Designing a nanobody against an Actinomyces divergent AAA domain protein

Target, the divergent AAA domain protein from Actinomyces (possibly a single domain of it): MIVDEQDLLEALARLELEGGDCLDLEAKTFSEYSRDALGQTLSAFANLPSGGTILLGVNPVAVVGIQDPREQIQALVSQARQGFSTEILVDVRSIELEGRTVVVANVQEVPTNAKPCRWKENGASYLRQYDGDYRMSFQEEQ

Starting nanobody, numbered sequentially along the chain: QVQLQESGGGLVQAGGSLRLSCAASGSIDPSAIWGWYRQAPGKQREFVAISSDTRTAYAGSVKGRFTISRDNAKNTVYLQMNSLEPEDTAVYYCNVLDPGKSYWGQGTQVTVSA

All structures here are computed, so every effect on binding is a prediction rather than a measurement.

1. The first round tries L97->R in the binder's CDR3, where leucine rests against target E16. The variant scores below the starting design, which remains the baseline. Arginine forms a salt bridge with E16 and hydrogen bonds to the backbone of target L12, P60 and V61. These added contacts do not explain the result, though confining a long, charged side chain may carry a cost.

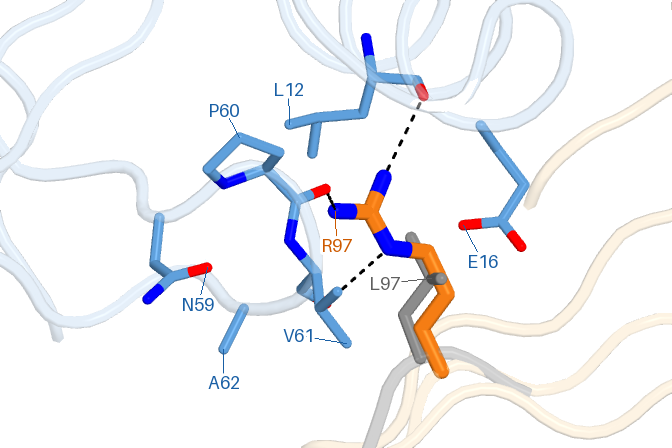
L97->R near target L12, E16, P60 and V61, with the old side chain gray, the new one orange and target residues blue. These views use one predicted model apiece and draw its polar contacts as dashes; the text counts only contacts that most of the models share.

2. Binder I33 in CDR1 lies against target L9, L97 and E98, and the change is I33->V. It ranks far worse. No reliable pose emerges. Valine is only one carbon smaller, which suggests that the two target leucines need a closely fitted partner.

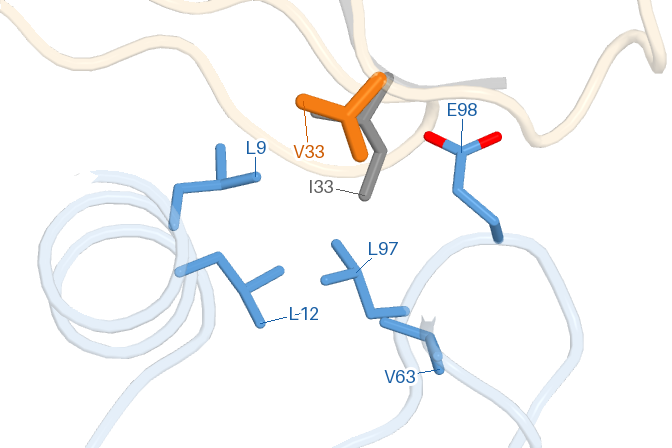
I33->V, overlaid on the baseline pose, with target L9, L97 and E98.

3. In CDR2, I50->L alters a binder residue that touches target L9 and A13. The change is predicted to impair binding severely. The binder cannot be placed with confidence. Since the two side chains are equal in size, branching probably matters against this helix.

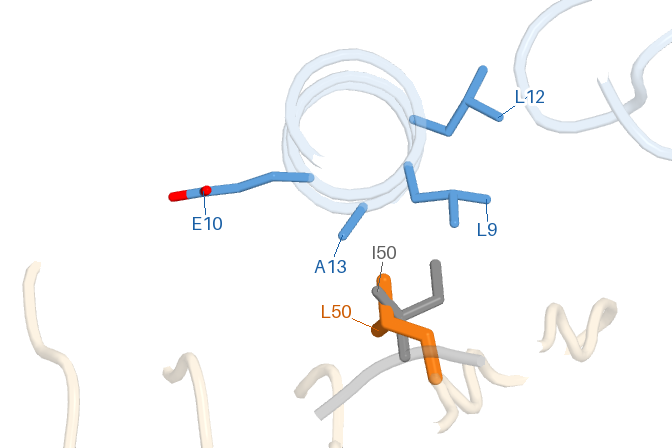
I50->L beside target L9 and A13.

4. The change T56->A trims a CDR2 threonine that only grazes target Q6 and L9. It scores above the baseline and is carried forward. The backbone of A56 now hydrogen bonds to Q6, while target E98 loses its contact with binder I33 and its hydrogen bond from binder S52. A smaller side chain may let the backbone settle closer to the helix.

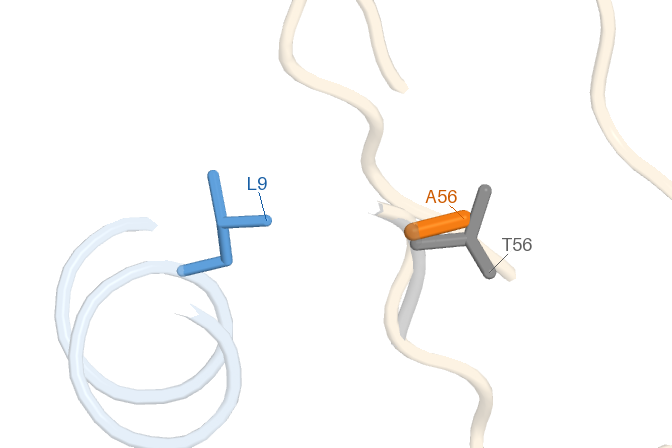
T56->A beside target L9.

5. With A56 in place, L97->H replaces the binder leucine that contacts target E16. This design ranks worse. Histidine hydrogen bonds to E16 and touches target V61 and A62, but binder S31 loses its hydrogen bond to target R100. A polar residue here may disturb the fit elsewhere.

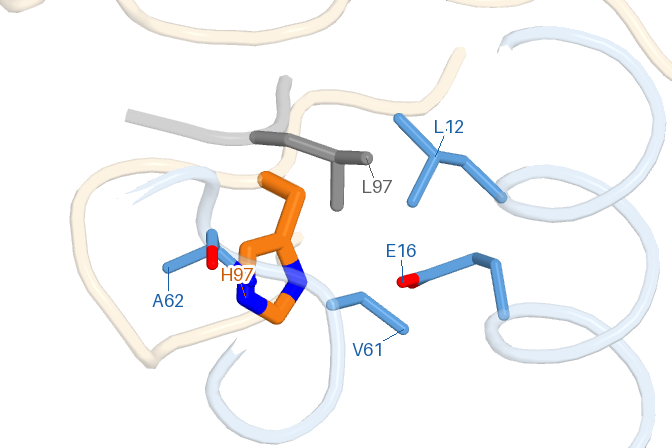
L97->H among target E16, V61 and A62.

6. Binder P99 in CDR3 leans on target R100, and this round tests P99->Q. The change is predicted to destabilize the complex greatly. It yields no dependable pose, perhaps because proline's rigid ring supports the loop in this baseline.

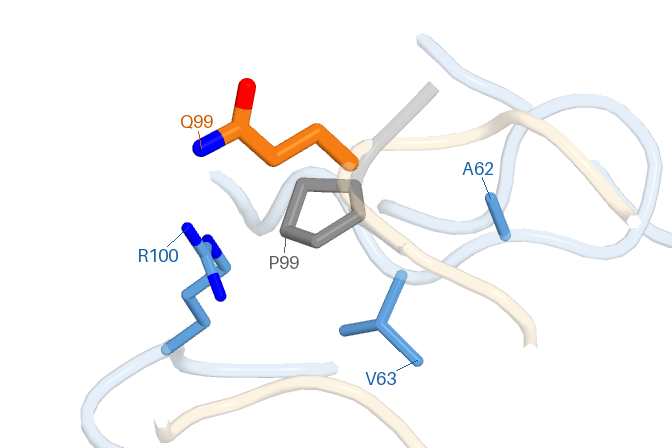
P99->Q, overlaid on the baseline pose, with target A62, V63 and R100.

7. L97->R is now tried alongside A56, again replacing the binder leucine next to target E16. It scores below the baseline. Arginine makes a salt bridge with E16 and bonds to the backbone of target L12, and binder I33 regains target E98. However, binder S52 and D53 lose contacts with E98, and binder S31 loses its bond to target R100. The local gain seems to come at the expense of the other loops.

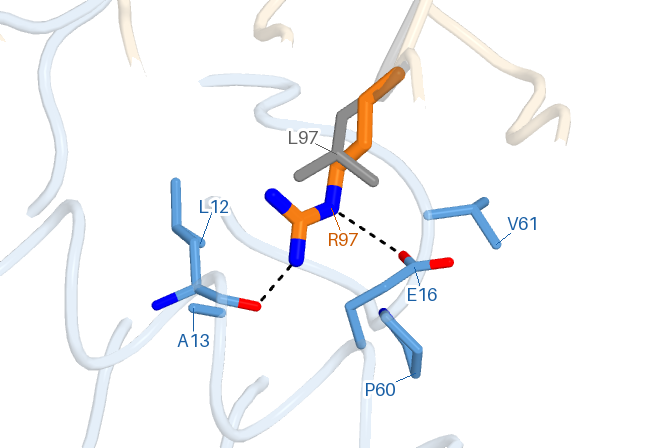
L97->R near target L12, E16 and V61.

8. Binder S52 in CDR2 hydrogen bonds to target E5 and sits against L9 and E98. With S52->E, the design ranks far worse. Glutamate touches target L97 and bonds to the backbone of E98, but the bonds from binder S31 to target R100 and from binder D53 to E98 disappear. A larger, acidic side chain probably fits poorly between two target glutamates.

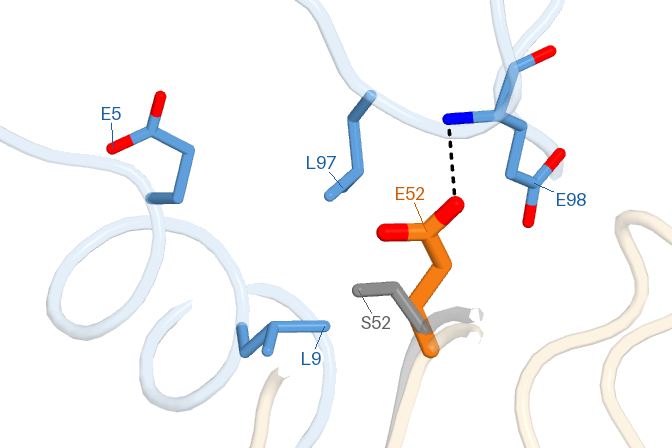
S52->E among target E5, L9, L97 and E98.

9. N95->R replaces a CDR3 asparagine that touches and hydrogen bonds to target E16. The variant scores far below the baseline. The binder adopts another pose, with arginine forming a salt bridge to target E10. It may be too long for the original site, despite its complementary charge.

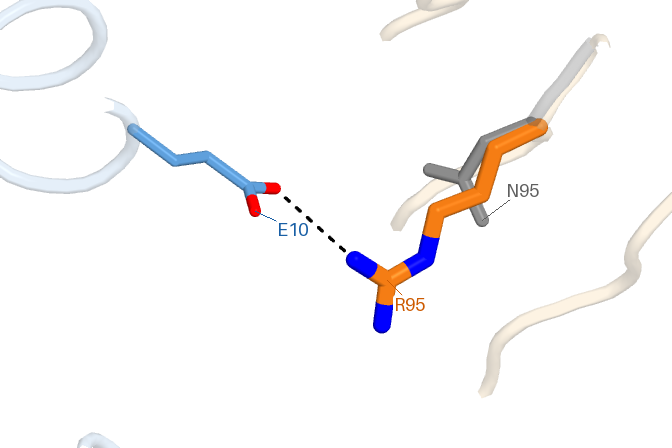
N95->R with target E10, the baseline binder overlaid on the variant's pose.

10. S52->K puts a positive charge in place of the binder serine beside target E5, L9 and E98. This is predicted to impair binding sharply. The binder docks differently, with lysine against target L17 and paired with E18. The likely reason is that lysine lacks room in the serine's niche.

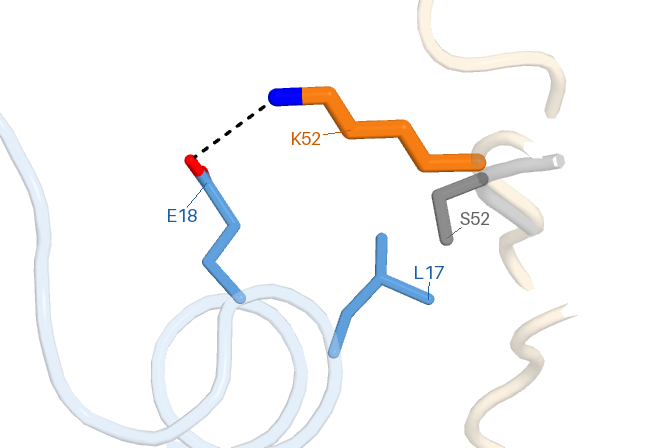
S52->K with target L17 and E18, the baseline binder overlaid on the variant's pose.

11. Next, S52->R replaces the same serine and its hydrogen bond to target E5. The design ranks far worse. Arginine also ends up by target L17 in an altered pose, forming a salt bridge with E18. Opposite charge alone appears insufficient to hold a long side chain between target E5 and E98.

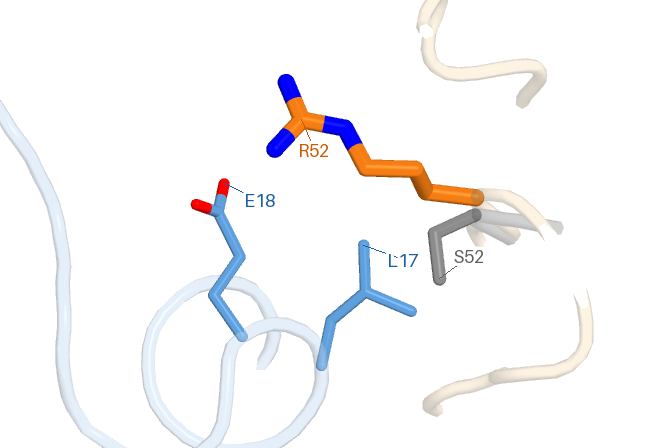
S52->R with target L17 and E18, the baseline binder overlaid on the variant's pose.

12. S52->D brings a shorter charged side chain to the binder position touching target E5, L9 and E98. It is predicted to destabilize the complex markedly. No convincing pose is found. All four replacements are both charged and larger than serine, so either property could be responsible.

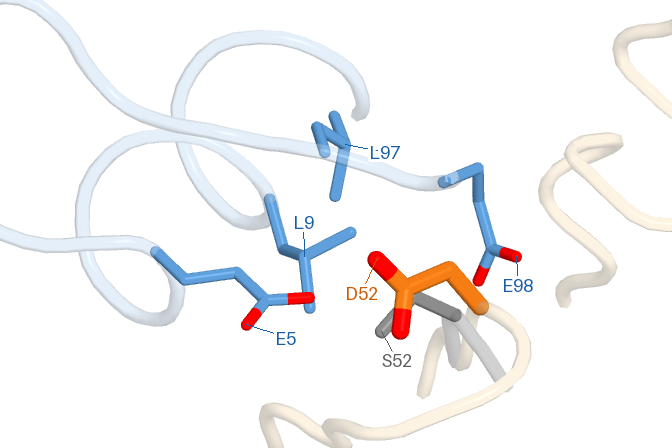
S52->D, overlaid on the baseline pose, with target E5, L9 and E98.

13. Binder I33 now contacts target L9 and L97, and I33->W gives it a large aromatic ring. The result scores far below the baseline. The binder's placement becomes uncertain. Together with valine, this suggests a hydrophobic site that tolerates neither shrinking nor much added bulk.

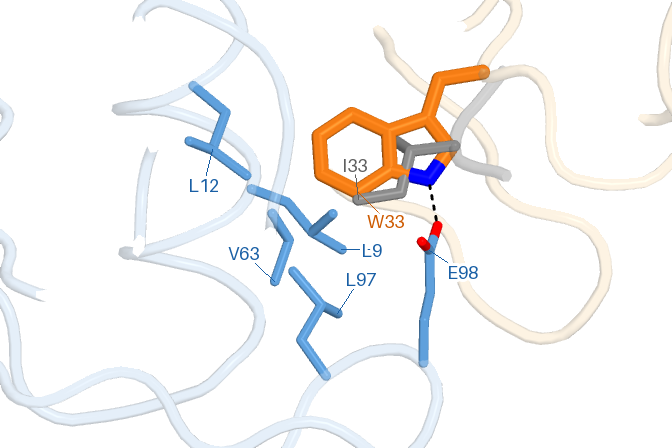
I33->W near target L9, L12, V63 and L97.

14. A56->V enlarges the binder alanine whose backbone bonds to target Q6. The variant ranks worse, so alanine stays. Valine merely brushes target Q6 and L9, the backbone bond is gone, and binder L97 loses contact with target E16. Valine and threonine both branch at the beta carbon, which may keep the backbone away from the helix.

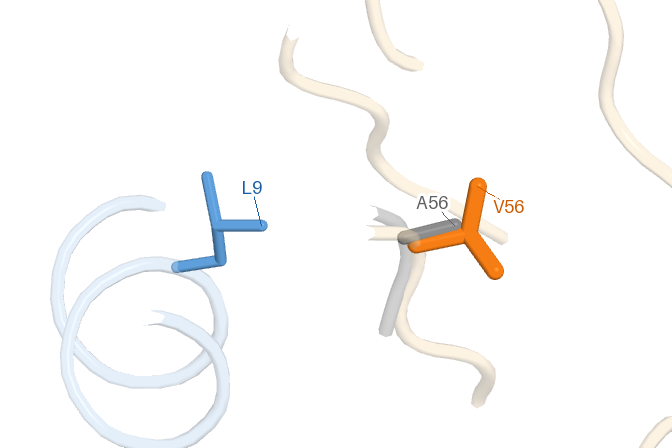
A56->V beside target L9.

15. D53->S replaces a CDR2 aspartate that makes a backbone hydrogen bond with target E98 while holding a like charge close to it. The change is predicted to improve binding and joins A56 in the baseline. Serine keeps the backbone bond and adds another hydrogen bond to E98. Binder F47 also gains contact with target E10, and binder A57 with target Q6. Exchanging charge repulsion for a hydroxyl donor plausibly explains the gain.

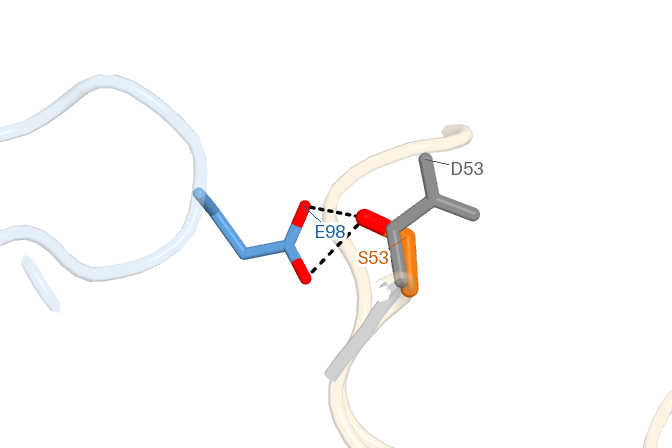
D53->S beside target E98.

16. On the baseline carrying S53 and A56, I50->L swaps the binder isoleucine lying on target L9 and A13. It ranks far worse. Leucine keeps both contacts, and new ones appear, including a salt bridge from binder R55 to target E5. Yet binder A56 loses its bond to target Q6, and binder A57 shifts from target Q6 and E10 to L9. The different branching probably displaces this stretch of CDR2.

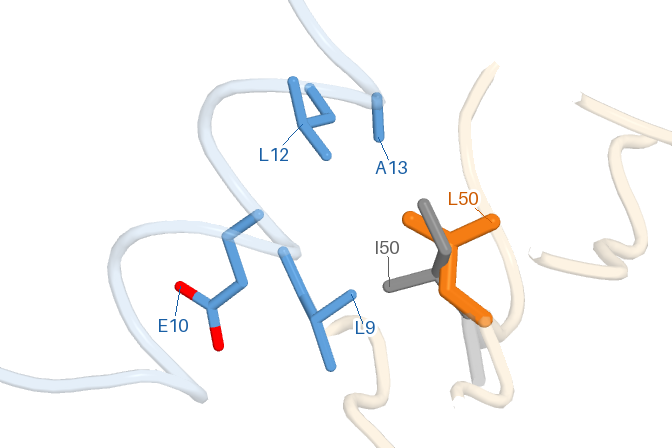
I50->L near target L9, E10 and A13.

17. P99->Q is tested on the same baseline, where the binder proline only skims target A62. It scores about level with the baseline and is not kept. Glutamine finds no lasting target contact, although binder R55 gains a salt bridge with target E5. The contrast with round 6 may arise because proline no longer rests on target R100.

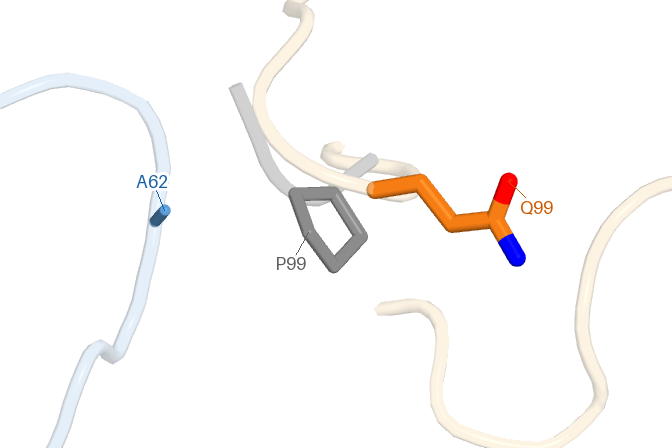
P99->Q beside target A62.

The best design is D53->S + T56->A. It ranks better than the start, and its interface is predicted with moderate confidence.

Final sequence: QVQLQESGGGLVQAGGSLRLSCAASGSIDPSAIWGWYRQAPGKQREFVAISSSTRAAYAGSVKGRFTISRDNAKNTVYLQMNSLEPEDTAVYYCNVLDPGKSYWGQGTQVTVSA

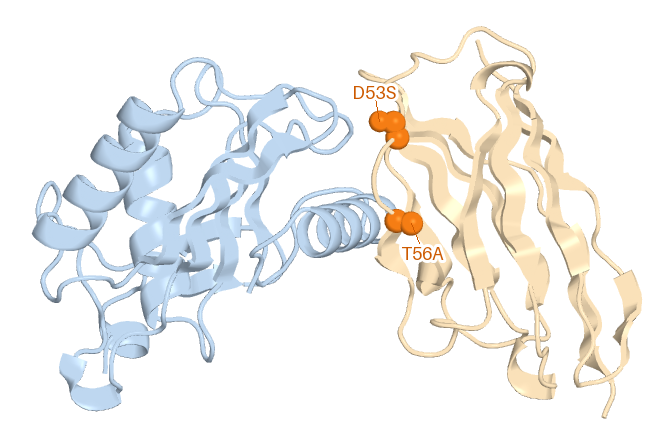
The whole final complex, with the target pale blue, the binder pale orange and the side chains from D53->S + T56->A as orange spheres.

The predictions favor a binder that covers the target's hydrophobic patch with closely fitted side chains. Binder I33 meets target L9 and L97, and binder I50 meets target L9 and A13, with isoleucine preferred over each alternative tried. Binder framework residues Y37, R45 and F47 extend the contact across target E10, A13 and L17, though they remain untested.

Around the target's glutamates, the models favor neutral hydrogen bonding groups. In CDR2, that means serine at 52 facing target E5 and serine at 53 facing target E98, plus a small alanine at 56 whose backbone can reach target Q6. Binder N95, S102 and W104 hydrogen bond to target E16, with leucine preferred beside them at binder position 97.

In the binder, the predictions argue against charged or bulky residues at 52, aspartate at 53, beta branching at 56, arginine at 95, and arginine or histidine at 97. Although this target surface is acidic, every added positive charge tried here is predicted to impair binding.